# A nanobody on the helical face of a HEAT repeat protein

The surface covered by this nanobody was a patch of helices and connecting loops on a HEAT repeat-containing protein from Streptomyces, where nonpolar side chains lay among charged ones.

Target sequence: MRRAVLDPDARIRYHARATLYARGHTDLAPRVYRDALAPASVPDATAIGALGGLADPGGACDVPRILDFTAHPKARVRAEAWRALSILDPRELGRRADRLAADPSDKVRRHLPGPRAD

Starting nanobody: QVQLQESGGGSVQAGGSLRLSCVASGSIDYLIVGDWYRQAPGKQRELVAGIGSDGSAIYGDFVKGRFTISRDNAKNTVYLQMDSLKPEDTAVYYCAADAYIGGRVTDYYWGHGTQVTVSS

Modelled complex:
Amino acid sequence: MRRAVLDPDARIRYHARATLYARGHTDLAPRVYRDALAPASVPDATAIGALGGLADPGGACDVPRILDFTAHPKARVRAEAWRALSILDPRELGRRADRLAADPSDKVRRHLPGPRAD
Amino acid sequence: QVQLQESGGGSVQAGGSLRLSCVASGSIDYLIVGDWYRQAPGKQRELVAGIGSDGSAIYGDFVKGRFTISRDNAKNTVYLQMDSLKPEDTAVYYCAADAYIGGRVTDYYWGHGTQVTVSS
């Protein structure tokens, strides 16, 4: 169950969290994500799953660690980090819009913030 | 509040090397991400390299292994070692960074820039 909440597939993570919630474990997922991101070296698949998953239950306290992953060598990991930041702290993303726009990967730059009809 | 000071720029012949330094001042706990950008006149500013607190690093495609970003956490300093310099590397090089101070992430700060000129 804990491993499914870290799955790089968002649909598997969503189902796993819903199962935890149905069983009364509503606060477990954010700790699992934070613990997975805490080591200095995090496997790519784990980083993708934890960053992607953390965007739902996380908060501003997670921003320093998310920012580290915006310098990760894998474009998919950087993209997940920027997406998580956009959800958890849009103000801090806005302050770094030029950095996001300067990322060498087109996949990452597609998350560039801008005026939106929200 | 954080201030960033670049140094190490200058003029060099093609094929030469330079090492840029960016020192962060302030009562900071640690730098989170440190970045080097460059901008030539009339060109877009572009990311040269970035480094996270764990040493993970990213490089712009034009670098092609010629530059190395590094950091010294004890000195709150980010370095850019530039080897095999080409005239097209001529630009103002800017340091940018965010930091962690007293339980909070700071704004993303910019240095004033240092000129690098590479003569053919």
């Amino acid at each position: 169950m804990r491993r499914a909440v870290l799955d790089p597939d968002a649909r598997i993570r969503y189902h796993a969290r819903a199962t935890l919630y149905a069983r009364g474990h509503t606060d477990l997922a954010p700790r699992v994500y934070r613990d997975a991101l805490a080591p200095a070296s995090v496997p790519d698949a784990t980083a993708i799953g934890a960053l992607g998953g953390l965007a739902d239950p996380g908060g501003a306290c997670d921003v320093p660690r998310i920012l580290d992953f915006t310098a990760h060598p894998k474009a998919r990991v950087r993209a997940e980090a920027w997406r998580a930041l956009s959800i958890l702290d849009p103000r801090e993303l806005g302050r770094r819009a030029d950095r996001l726009a300067a990322d060498p990967s087109d996949k990452v730059r597609r998350h560039l913030p801008g005026p939106r009809a929200d | 509040q954080v201030q960033l000071q670049e140094s190490g720029g200058g003029s060099v012949q093609a094929g030469g090397s330079l090492r840029l330094s960016c020192v962060a001042s302030g009562s900071i706990d640690y730098l989170i991400v440190g970045d080097w950008y460059r901008q030539a006149p009339g060109k877009q500013r572009e990311l040269v390299a970035g480094i996270g607190s764990d040493g993970s690093a990213i490089y712009g495609d034009f670098v092609k292994g010629r530059f190395t970003i590094s950091r010294d956490n004890a000195k709150n300093t980010v370095y850019l070692q530039m080897d095999s310099l080409k005239p097209e590397d001529t630009a103002v090089y800017y340091c940018a960074a965010d930091a962690y101070i007293g339980g909070r992430v700071t704004d993303y700060y910019w240095g004033h820039g240092t000129q690098v000129t590479v003569s053919s």

Numbering runs sequentially along each chain and follows no antibody scheme. At the outset, the nanobody's CDR1 and CDR3 covered the target's P64 and L67. CDR2 lay against target residues R65, D68 and A71, while aspartates from CDR1 and CDR3 paired with a helical row of arginines, R95, R96 and R99.

All structures and binding changes described here were computed, not measured. In each round a script mutated the baseline, the best design up to that point.

## Round 1: S53G+D98E

The binder's S53, in CDR2, hydrogen-bonded to target D68, and its D98, in CDR3, formed a salt bridge with target R96. The model suggested that S53G+D98E left affinity far lower than before, and the starting design remained the baseline. No reliable complex emerged, so the loss of a hydroxyl could not be separated from the lengthening of an acid.

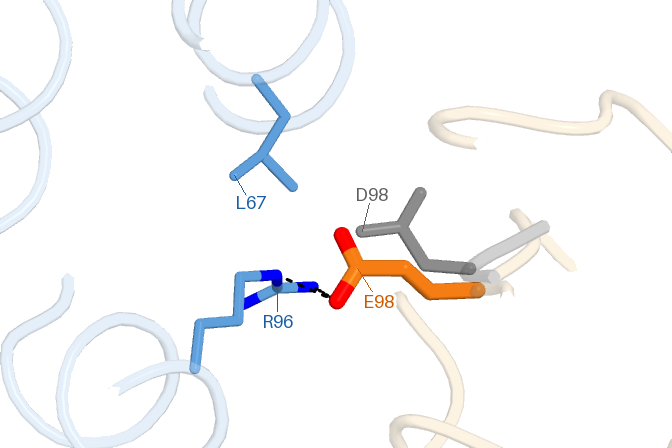
D98E beside L67 and R96, with the old side chain in gray, the new one in orange and target residues in blue. The close-ups each come from a single predicted structure, whose polar contacts are dashed; the text counts only contacts that most of the models share.

## Round 2: I32V+S53D

I32, in CDR1, rested on the target's P64 and L67, while S53 engaged D68. I32V+S53D pushed predicted binding sharply downward and was discarded. The variant could not be placed with confidence, although an aspartate facing D68 might have been repelled.

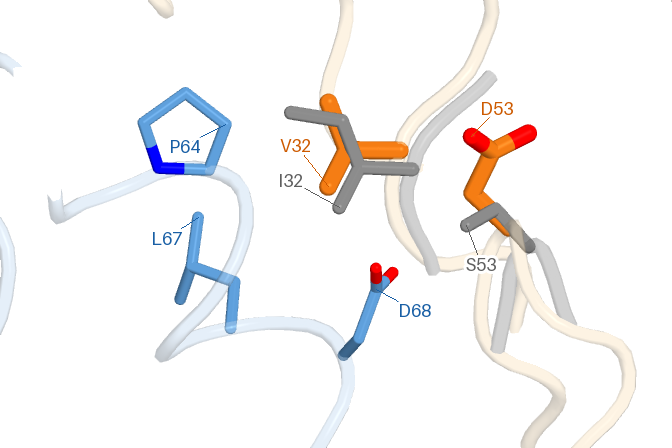
I32V+S53D with target residues P64, L67 and D68.

## Round 3: G52A+D54R

In CDR2, G52 only grazed the target's D68 and A71, and D54 formed a salt bridge with R65. With G52A+D54R, the nanobody was expected to bind more tightly, and this design became the baseline.

A52 now leaned on D68. R54 formed a salt bridge with that aspartate and lay against A40, R65 and F69. Elsewhere, binder V33 reached D68 and A71, and binder S56 reached P73. The fuller packing and new ion pair presumably outweighed repulsion between R54 and R65, though neither mutation could be credited alone.

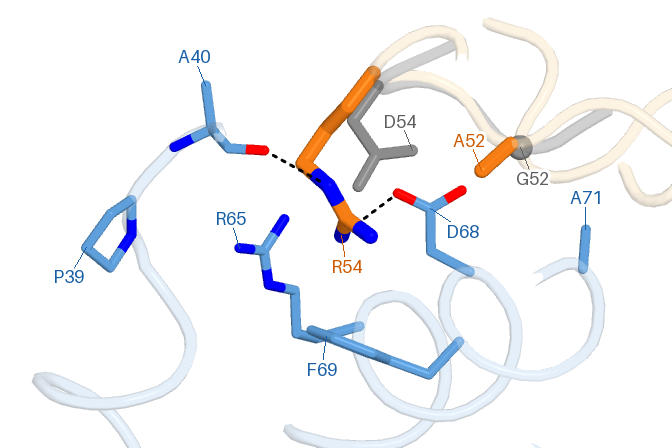
G52A+D54R among target residues A40, R65, D68, F69 and A71.

## Round 4: I51W+S53H

I51, in CDR2, had only a glancing contact with target A71, and S53 still hydrogen-bonded to D68. According to the model, I51W+S53H left affinity much lower, so the baseline stood. The resulting structure was too uncertain to show whether either ring had crowded the loop.

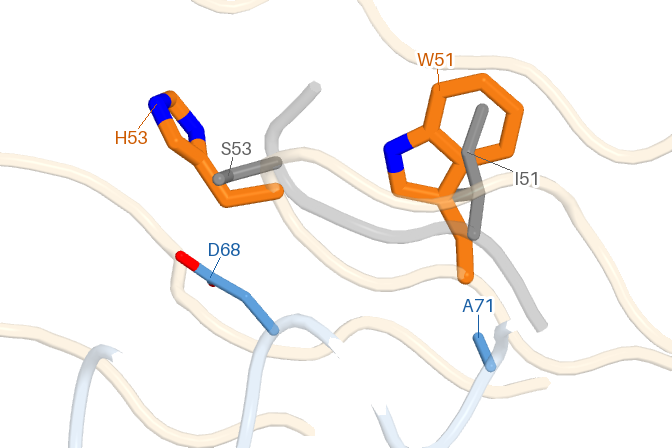
I51W+S53H near target residues D68 and A71.

## Round 5: R54Y+V105Y

R54 paired with the target's D68 and touched A40, R65 and F69, while V105, in CDR3, covered V63, P64 and L67. R54Y+V105Y drove computed binding steeply downward and was not kept.

Y54 merely rested against D68, and Y105 found no lasting partner. Binder D98 and T106 gained contacts on the nonpolar patch, but S56 left P73. The lost grip of the arginine, the lost fit of the valine, or both probably accounted for the decline.

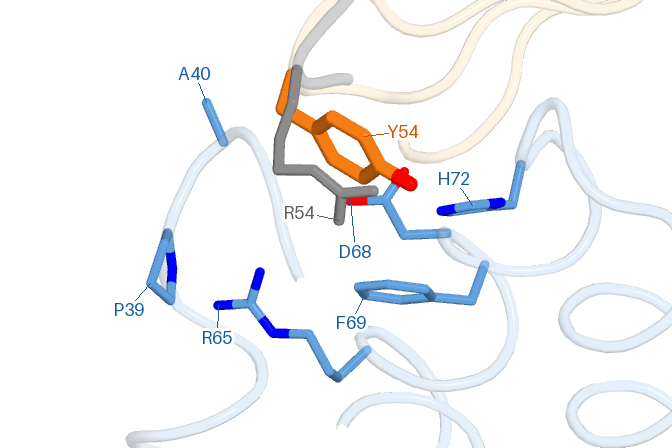
R54Y with target residues A40, R65, D68 and F69.

## Round 6: D107G

D107, in CDR3, lay against target R95 and formed a salt bridge with it. With D107G, tighter binding was expected, and the mutation joined the baseline.

G107 only skimmed E92, R95 and R96, so the contacts did not explain the gain. Glycine may have relaxed the loop, or spared it an acid near the target's E92.

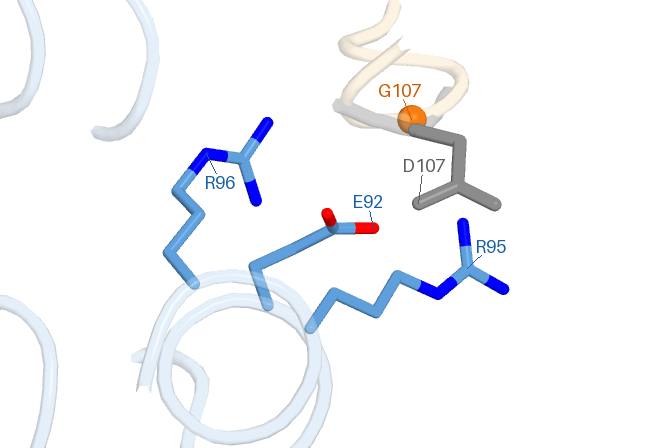
D107G beside target residues E92, R95 and R96.

## Round 7: S53R+A57T

S53 held target D68 through both side chain and backbone, whereas A57, also in CDR2, scarcely met A71 and P73. The model indicated that S53R+A57T left affinity higher than before, and both mutations were carried forward.

R53 kept the backbone hydrogen bond to D68, and T57 bonded to A71, main chain to main chain. Binder R54 added a backbone bond to D68 and escaped the nearby charge of R65, while S56 bonded to the A71 backbone and touched H72. The pair seemed to have seated the whole loop more closely.

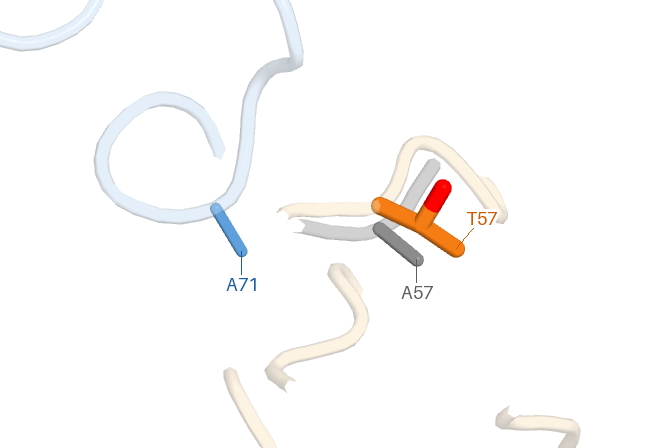
A57T next to target residue A71.

## Round 8: A52M+G107R

A52 sat against target D68, and G107 hovered near E92, R95 and R96. A52M+G107R sent predicted binding far downward and was dropped. No trustworthy arrangement was found. Methionine may have been too large for its niche, and arginine may have been repelled by R95 and R96.

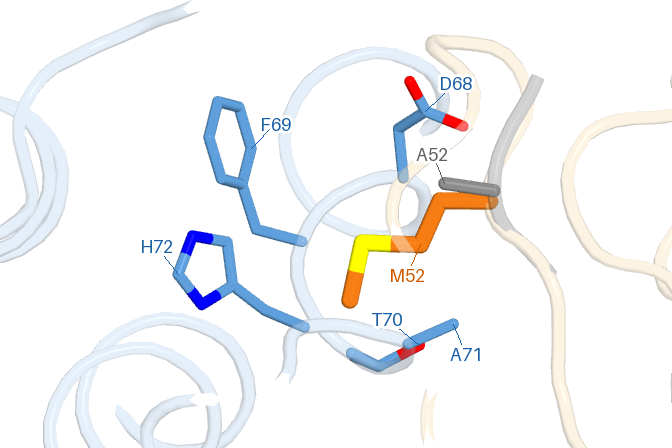
A52M, laid onto the earlier design's pose, with target residues D68 through H72.

## Round 9: I32R+R54Y

I32 touched the target's P64, L67 and D68. R54 by now hydrogen-bonded to the backbones of L37 and P39, besides engaging D68 and F69. With I32R+R54Y, the nanobody was expected to bind much less tightly, and the baseline was retained.

R32 bonded to the P64 backbone and formed a salt bridge with D68, while Y54 lay on A40 and R65 without the former polar bonds. Binder V33 shifted from D68 and A71 to L67, and R53 lost its bond to D68. The new ion pair apparently could not replace the network it had displaced.

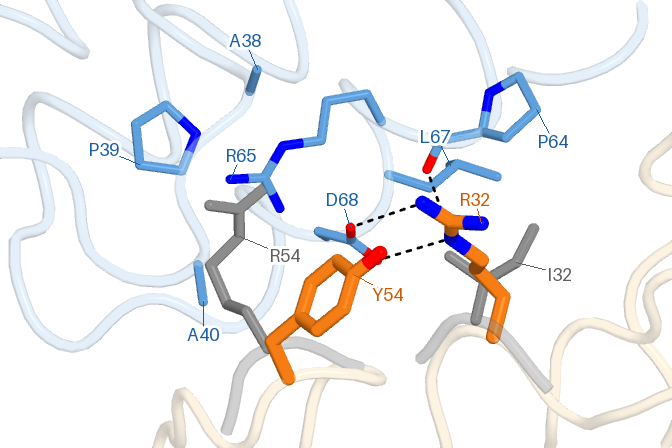
I32R+R54Y among target residues P39, A40, P64, R65, L67 and D68.

## Round 10: D35L

D35, in CDR1, lay against target R99 and formed a salt bridge with it. The model suggested that D35L left affinity about where it was, and it was not adopted.

L35 still touched R99, and binder D98 took over the ion pairing, which may have offset the loss. Binder V105 withdrew from V63 and P64, while T106 reached V63.

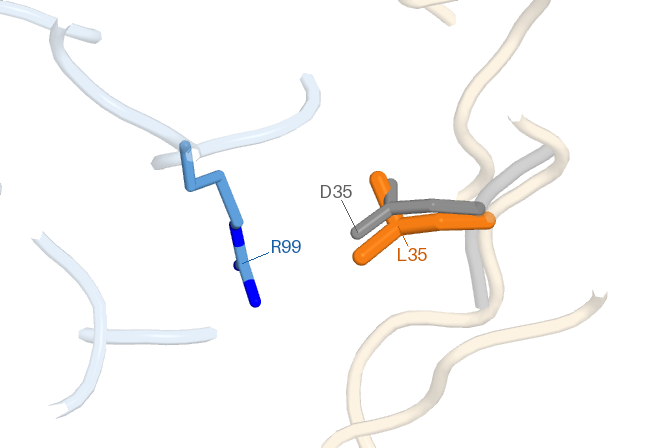
D35L beside target residue R99.

## Round 11: S56T+I58M

In CDR2, S56 bonded to the target's A71 backbone and touched H72, and I58 nestled among A71, R78 and P104. S56T+I58M moved predicted binding essentially nowhere, leaving the baseline unchanged.

Both replacements preserved those contacts, probably because threonine retained a hydroxyl and methionine a nonpolar chain. The main-chain bond from binder T57 to A71 disappeared without evident cost.

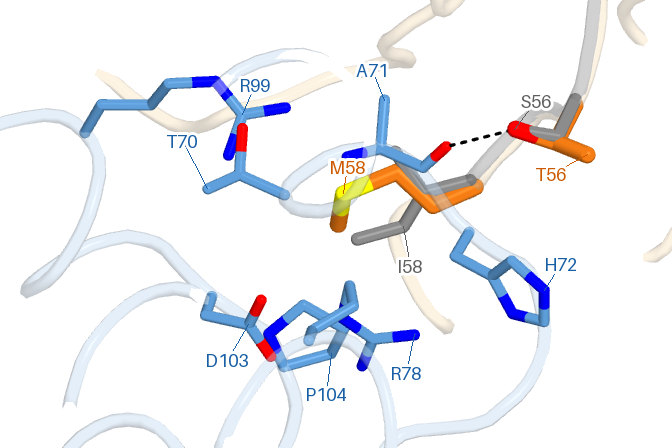
S56T+I58M with target residues A71, H72, R78 and P104.

## Round 12: R53K+D98E

R53 bonded to target D68 through its backbone, while D98 touched L67 and paired with R96. In the model, R53K+D98E left affinity far lower, and the pair was rejected.

K53 kept the backbone bond, and E98 formed salt bridges with both R96 and R99. However, binder D35 and L47 no longer lay against R99, and T57 lost its bond to A71. The longer acid may have disturbed its neighbors, but the contacts did not account for so large a fall.

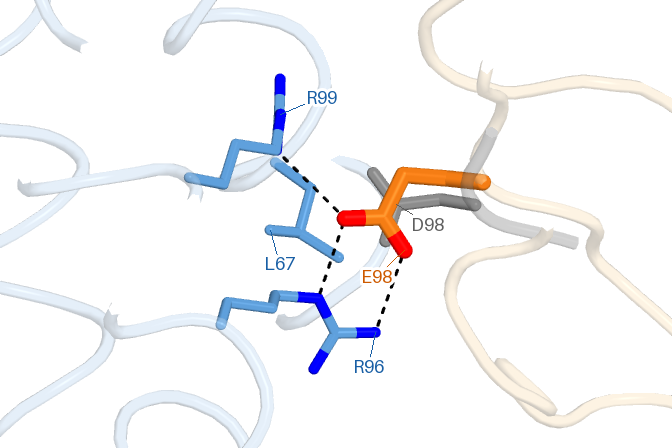
D98E with target residues L67, R96 and R99.

## Round 13: A52H+D98W

A52 abutted target D68, and D98 lay between L67 and its ionic partner R96. With A52H+D98W, far weaker binding was expected, and neither mutation was kept. The complex could not be modelled reliably. Both changes put rings in place of short side chains, which made crowding a plausible cause.

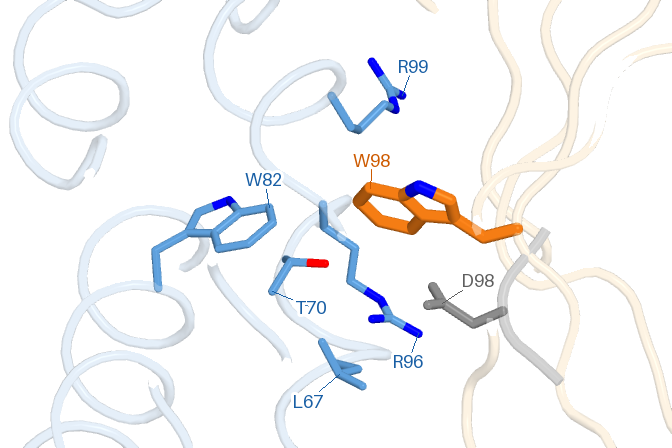
D98W among target residues L67, T70, W82, R96 and R99.

## Round 14: G50Q+Y108L

G50, in CDR2, hardly reached target A71, while Y108, in CDR3, lay across R96 and R99. The model indicated that G50Q+Y108L left affinity roughly unchanged, so the baseline stood.

Q50 only brushed T70, A71 and R99, and L108 kept R99 but gave up R96. Gains elsewhere, including framework Y37 against target A102, may have balanced losses such as that of binder S56 against H72.

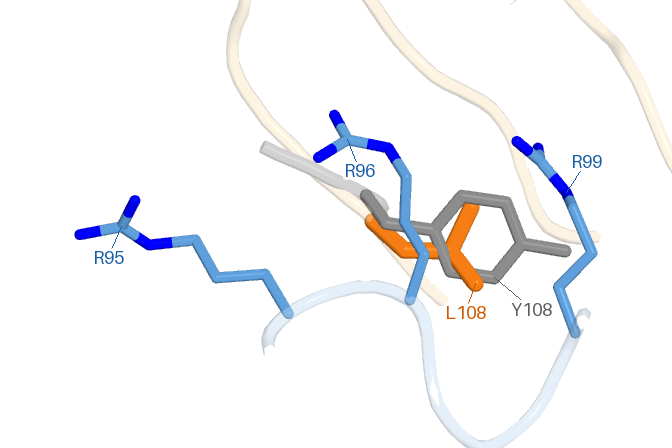
Y108L beside target residues R95, R96 and R99.

## Round 15: I51E+Y108E

I51 remained at the fringe of target A71, and Y108 covered R96 and R99. I51E+Y108E pushed computed binding strongly downward and was set aside. No dependable structure resulted. Although glutamate might seem suited to the arginines, it lacked tyrosine's packing surface, and a charge at position 51, which usually faces into the nanobody fold, may have unsettled CDR2.

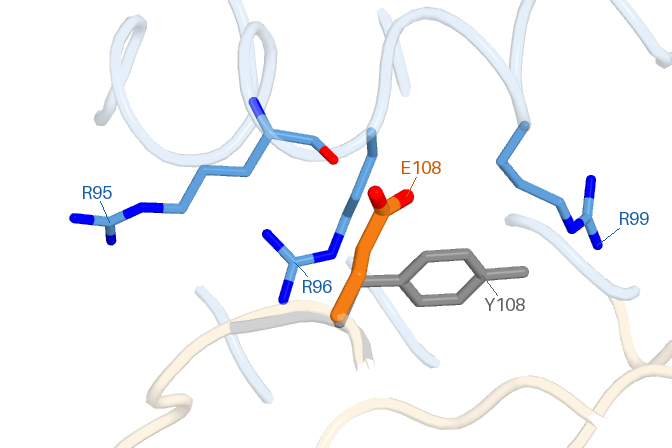
Y108E, laid onto the earlier design's pose, with target residues R95, R96 and R99.

## Round 16: Y30L+S56G

Y30, in CDR1, lightly touched target P64, and S56 engaged H72 and the backbone of A71. With Y30L+S56G, the nanobody was expected to bind far less tightly, and the baseline was retained.

L30 made no persistent contact, G56 only grazed A71 and P73, and binder R54 lost its backbone bond to D68. Glycine may have loosened CDR2, though a structural role for Y30 was also possible.

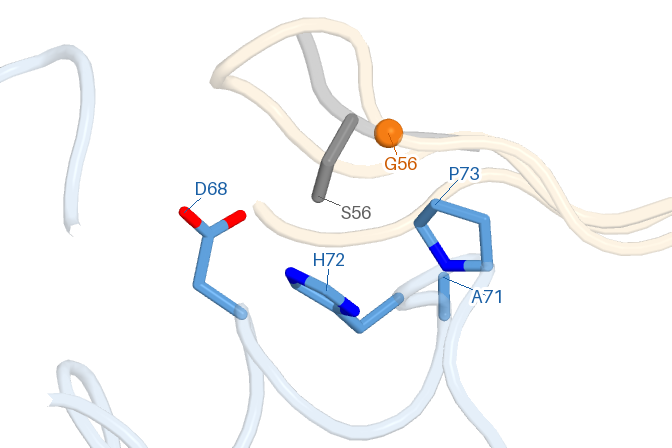
S56G near target residues D68, A71, H72 and P73.

## Round 17: Y30M+I32K

Y30 bordered target P64, and I32 covered P64, L67 and D68. The model suggested that Y30M+I32K left affinity much lower than before, and the variant was discarded.

M30 had no stable partner. K32 kept P64 and paired with D68 but left L67. As in round 9, binder V33 lost D68 and A71, and R53 lost its bond to D68, suggesting that a cation at position 32 competed with CDR2 for that aspartate.

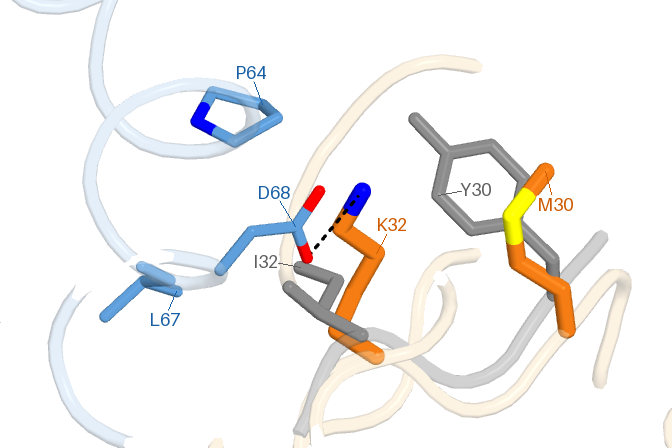
Y30M+I32K with target residues P64, L67 and D68.

## Round 18: D98E+Y100T

In CDR3, D98 met the target's L67 and R96, and Y100 rested on P64. D98E+Y100T drove predicted binding sharply downward and was not carried forward.

E98 retained L67 and the R96 salt bridge, and T100 still touched P64. Binder L47, T57 and V105 lost contacts with R99, A71 and V63, respectively. Each of these losses had been tolerated in other rounds, so the contacts offered no clear explanation.

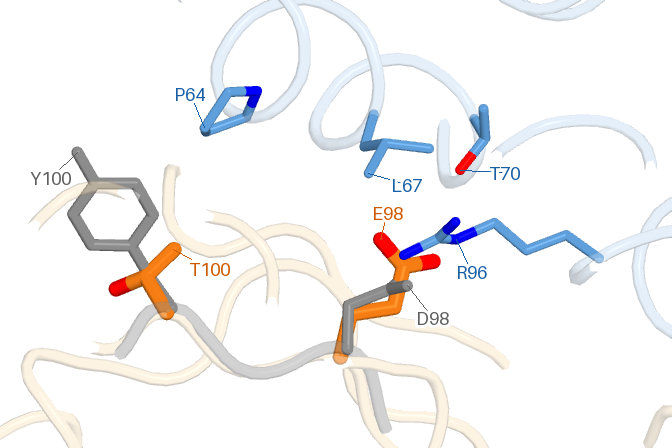
D98E+Y100T among target residues P64, L67, T70 and R96.

## Round 19: R54K

R54 bonded to the target's L37 and P39 backbones, touched F69, and held D68 by a salt bridge and a backbone bond. With R54K, the nanobody was expected to bind about as tightly, and arginine stayed.

K54 kept those hydrogen bonds and lay against A40, D68 and F69 without the salt bridge. Binder S56 lost its bond to A71 as I58 gained one. Reach and hydrogen-bond donation therefore seemed to matter more than the ion pair itself.

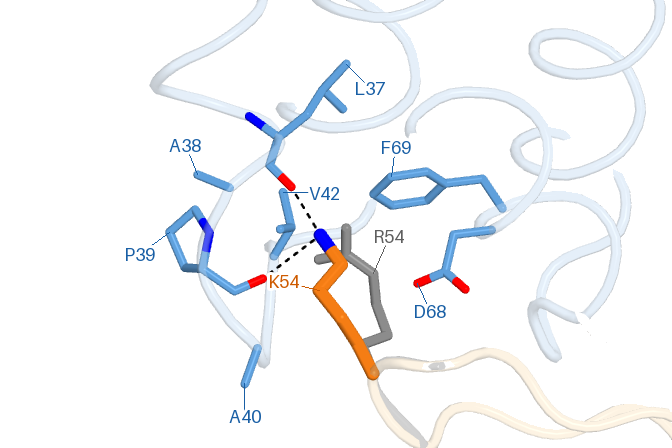
R54K with target residues L37, P39, A40, D68 and F69.

## The resulting design

The best design overall came from round 7. It carried G52A+S53R+D54R+A57T+D107G and was predicted to bind far better than the starting nanobody, through a confidently modelled interface.

Final sequence: QVQLQESGGGSVQAGGSLRLSCVASGSIDYLIVGDWYRQAPGKQRELVAGIARRGSTIYGDFVKGRFTISRDNAKNTVYLQMDSLKPEDTAVYYCAADAYIGGRVTGYYWGHGTQVTVSS

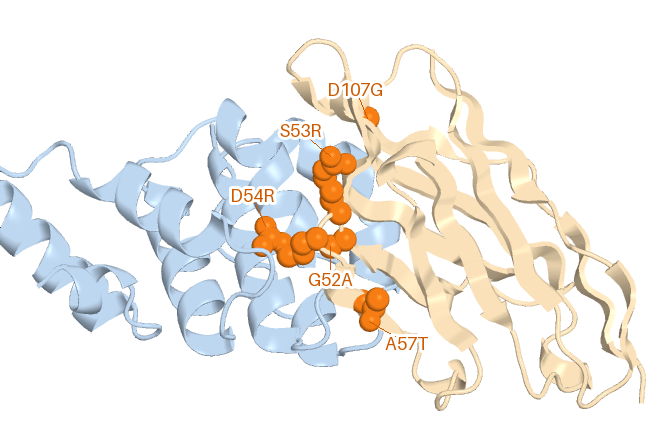
The whole final complex, with the target in pale blue, the binder in pale orange and side chains that differ from the start as orange spheres.

## What this surface asked of a binder

The predictions favored a CDR2 seated closely along the target's D68 to H72. This meant a small alanine at binder position 52 and a long cationic donor, arginine or lysine, at 54 to reach the L37 and P39 backbones. It also meant a hydroxyl at 56 and a nonpolar chain at 58. R53 and T57, introduced together, bonded through their main chains.

Over the target's P64 and L67, the predictions favored the nonpolar cover of I32, Y100 and V105. Along the arginine helix, they favored a short aspartate at 98, tyrosine or leucine at 108, and glycine over aspartate at 107. Salt bridges alone were a poor guide, since those from binder positions 35 and 107 were dispensable in the model.

The changes to avoid were bulk at 52, tyrosine at 54 or 105, a cation at 32, glycine at 56, and glycine, aspartate or histidine at 53, along with shortening I32 or Y100, an acid at 108, arginine at 107, and replacement of Y30, I51 or D98. Each was tested only alongside another mutation, so these cautions remained inferences, firmest where the predicted loss recurred, as it did with D98E.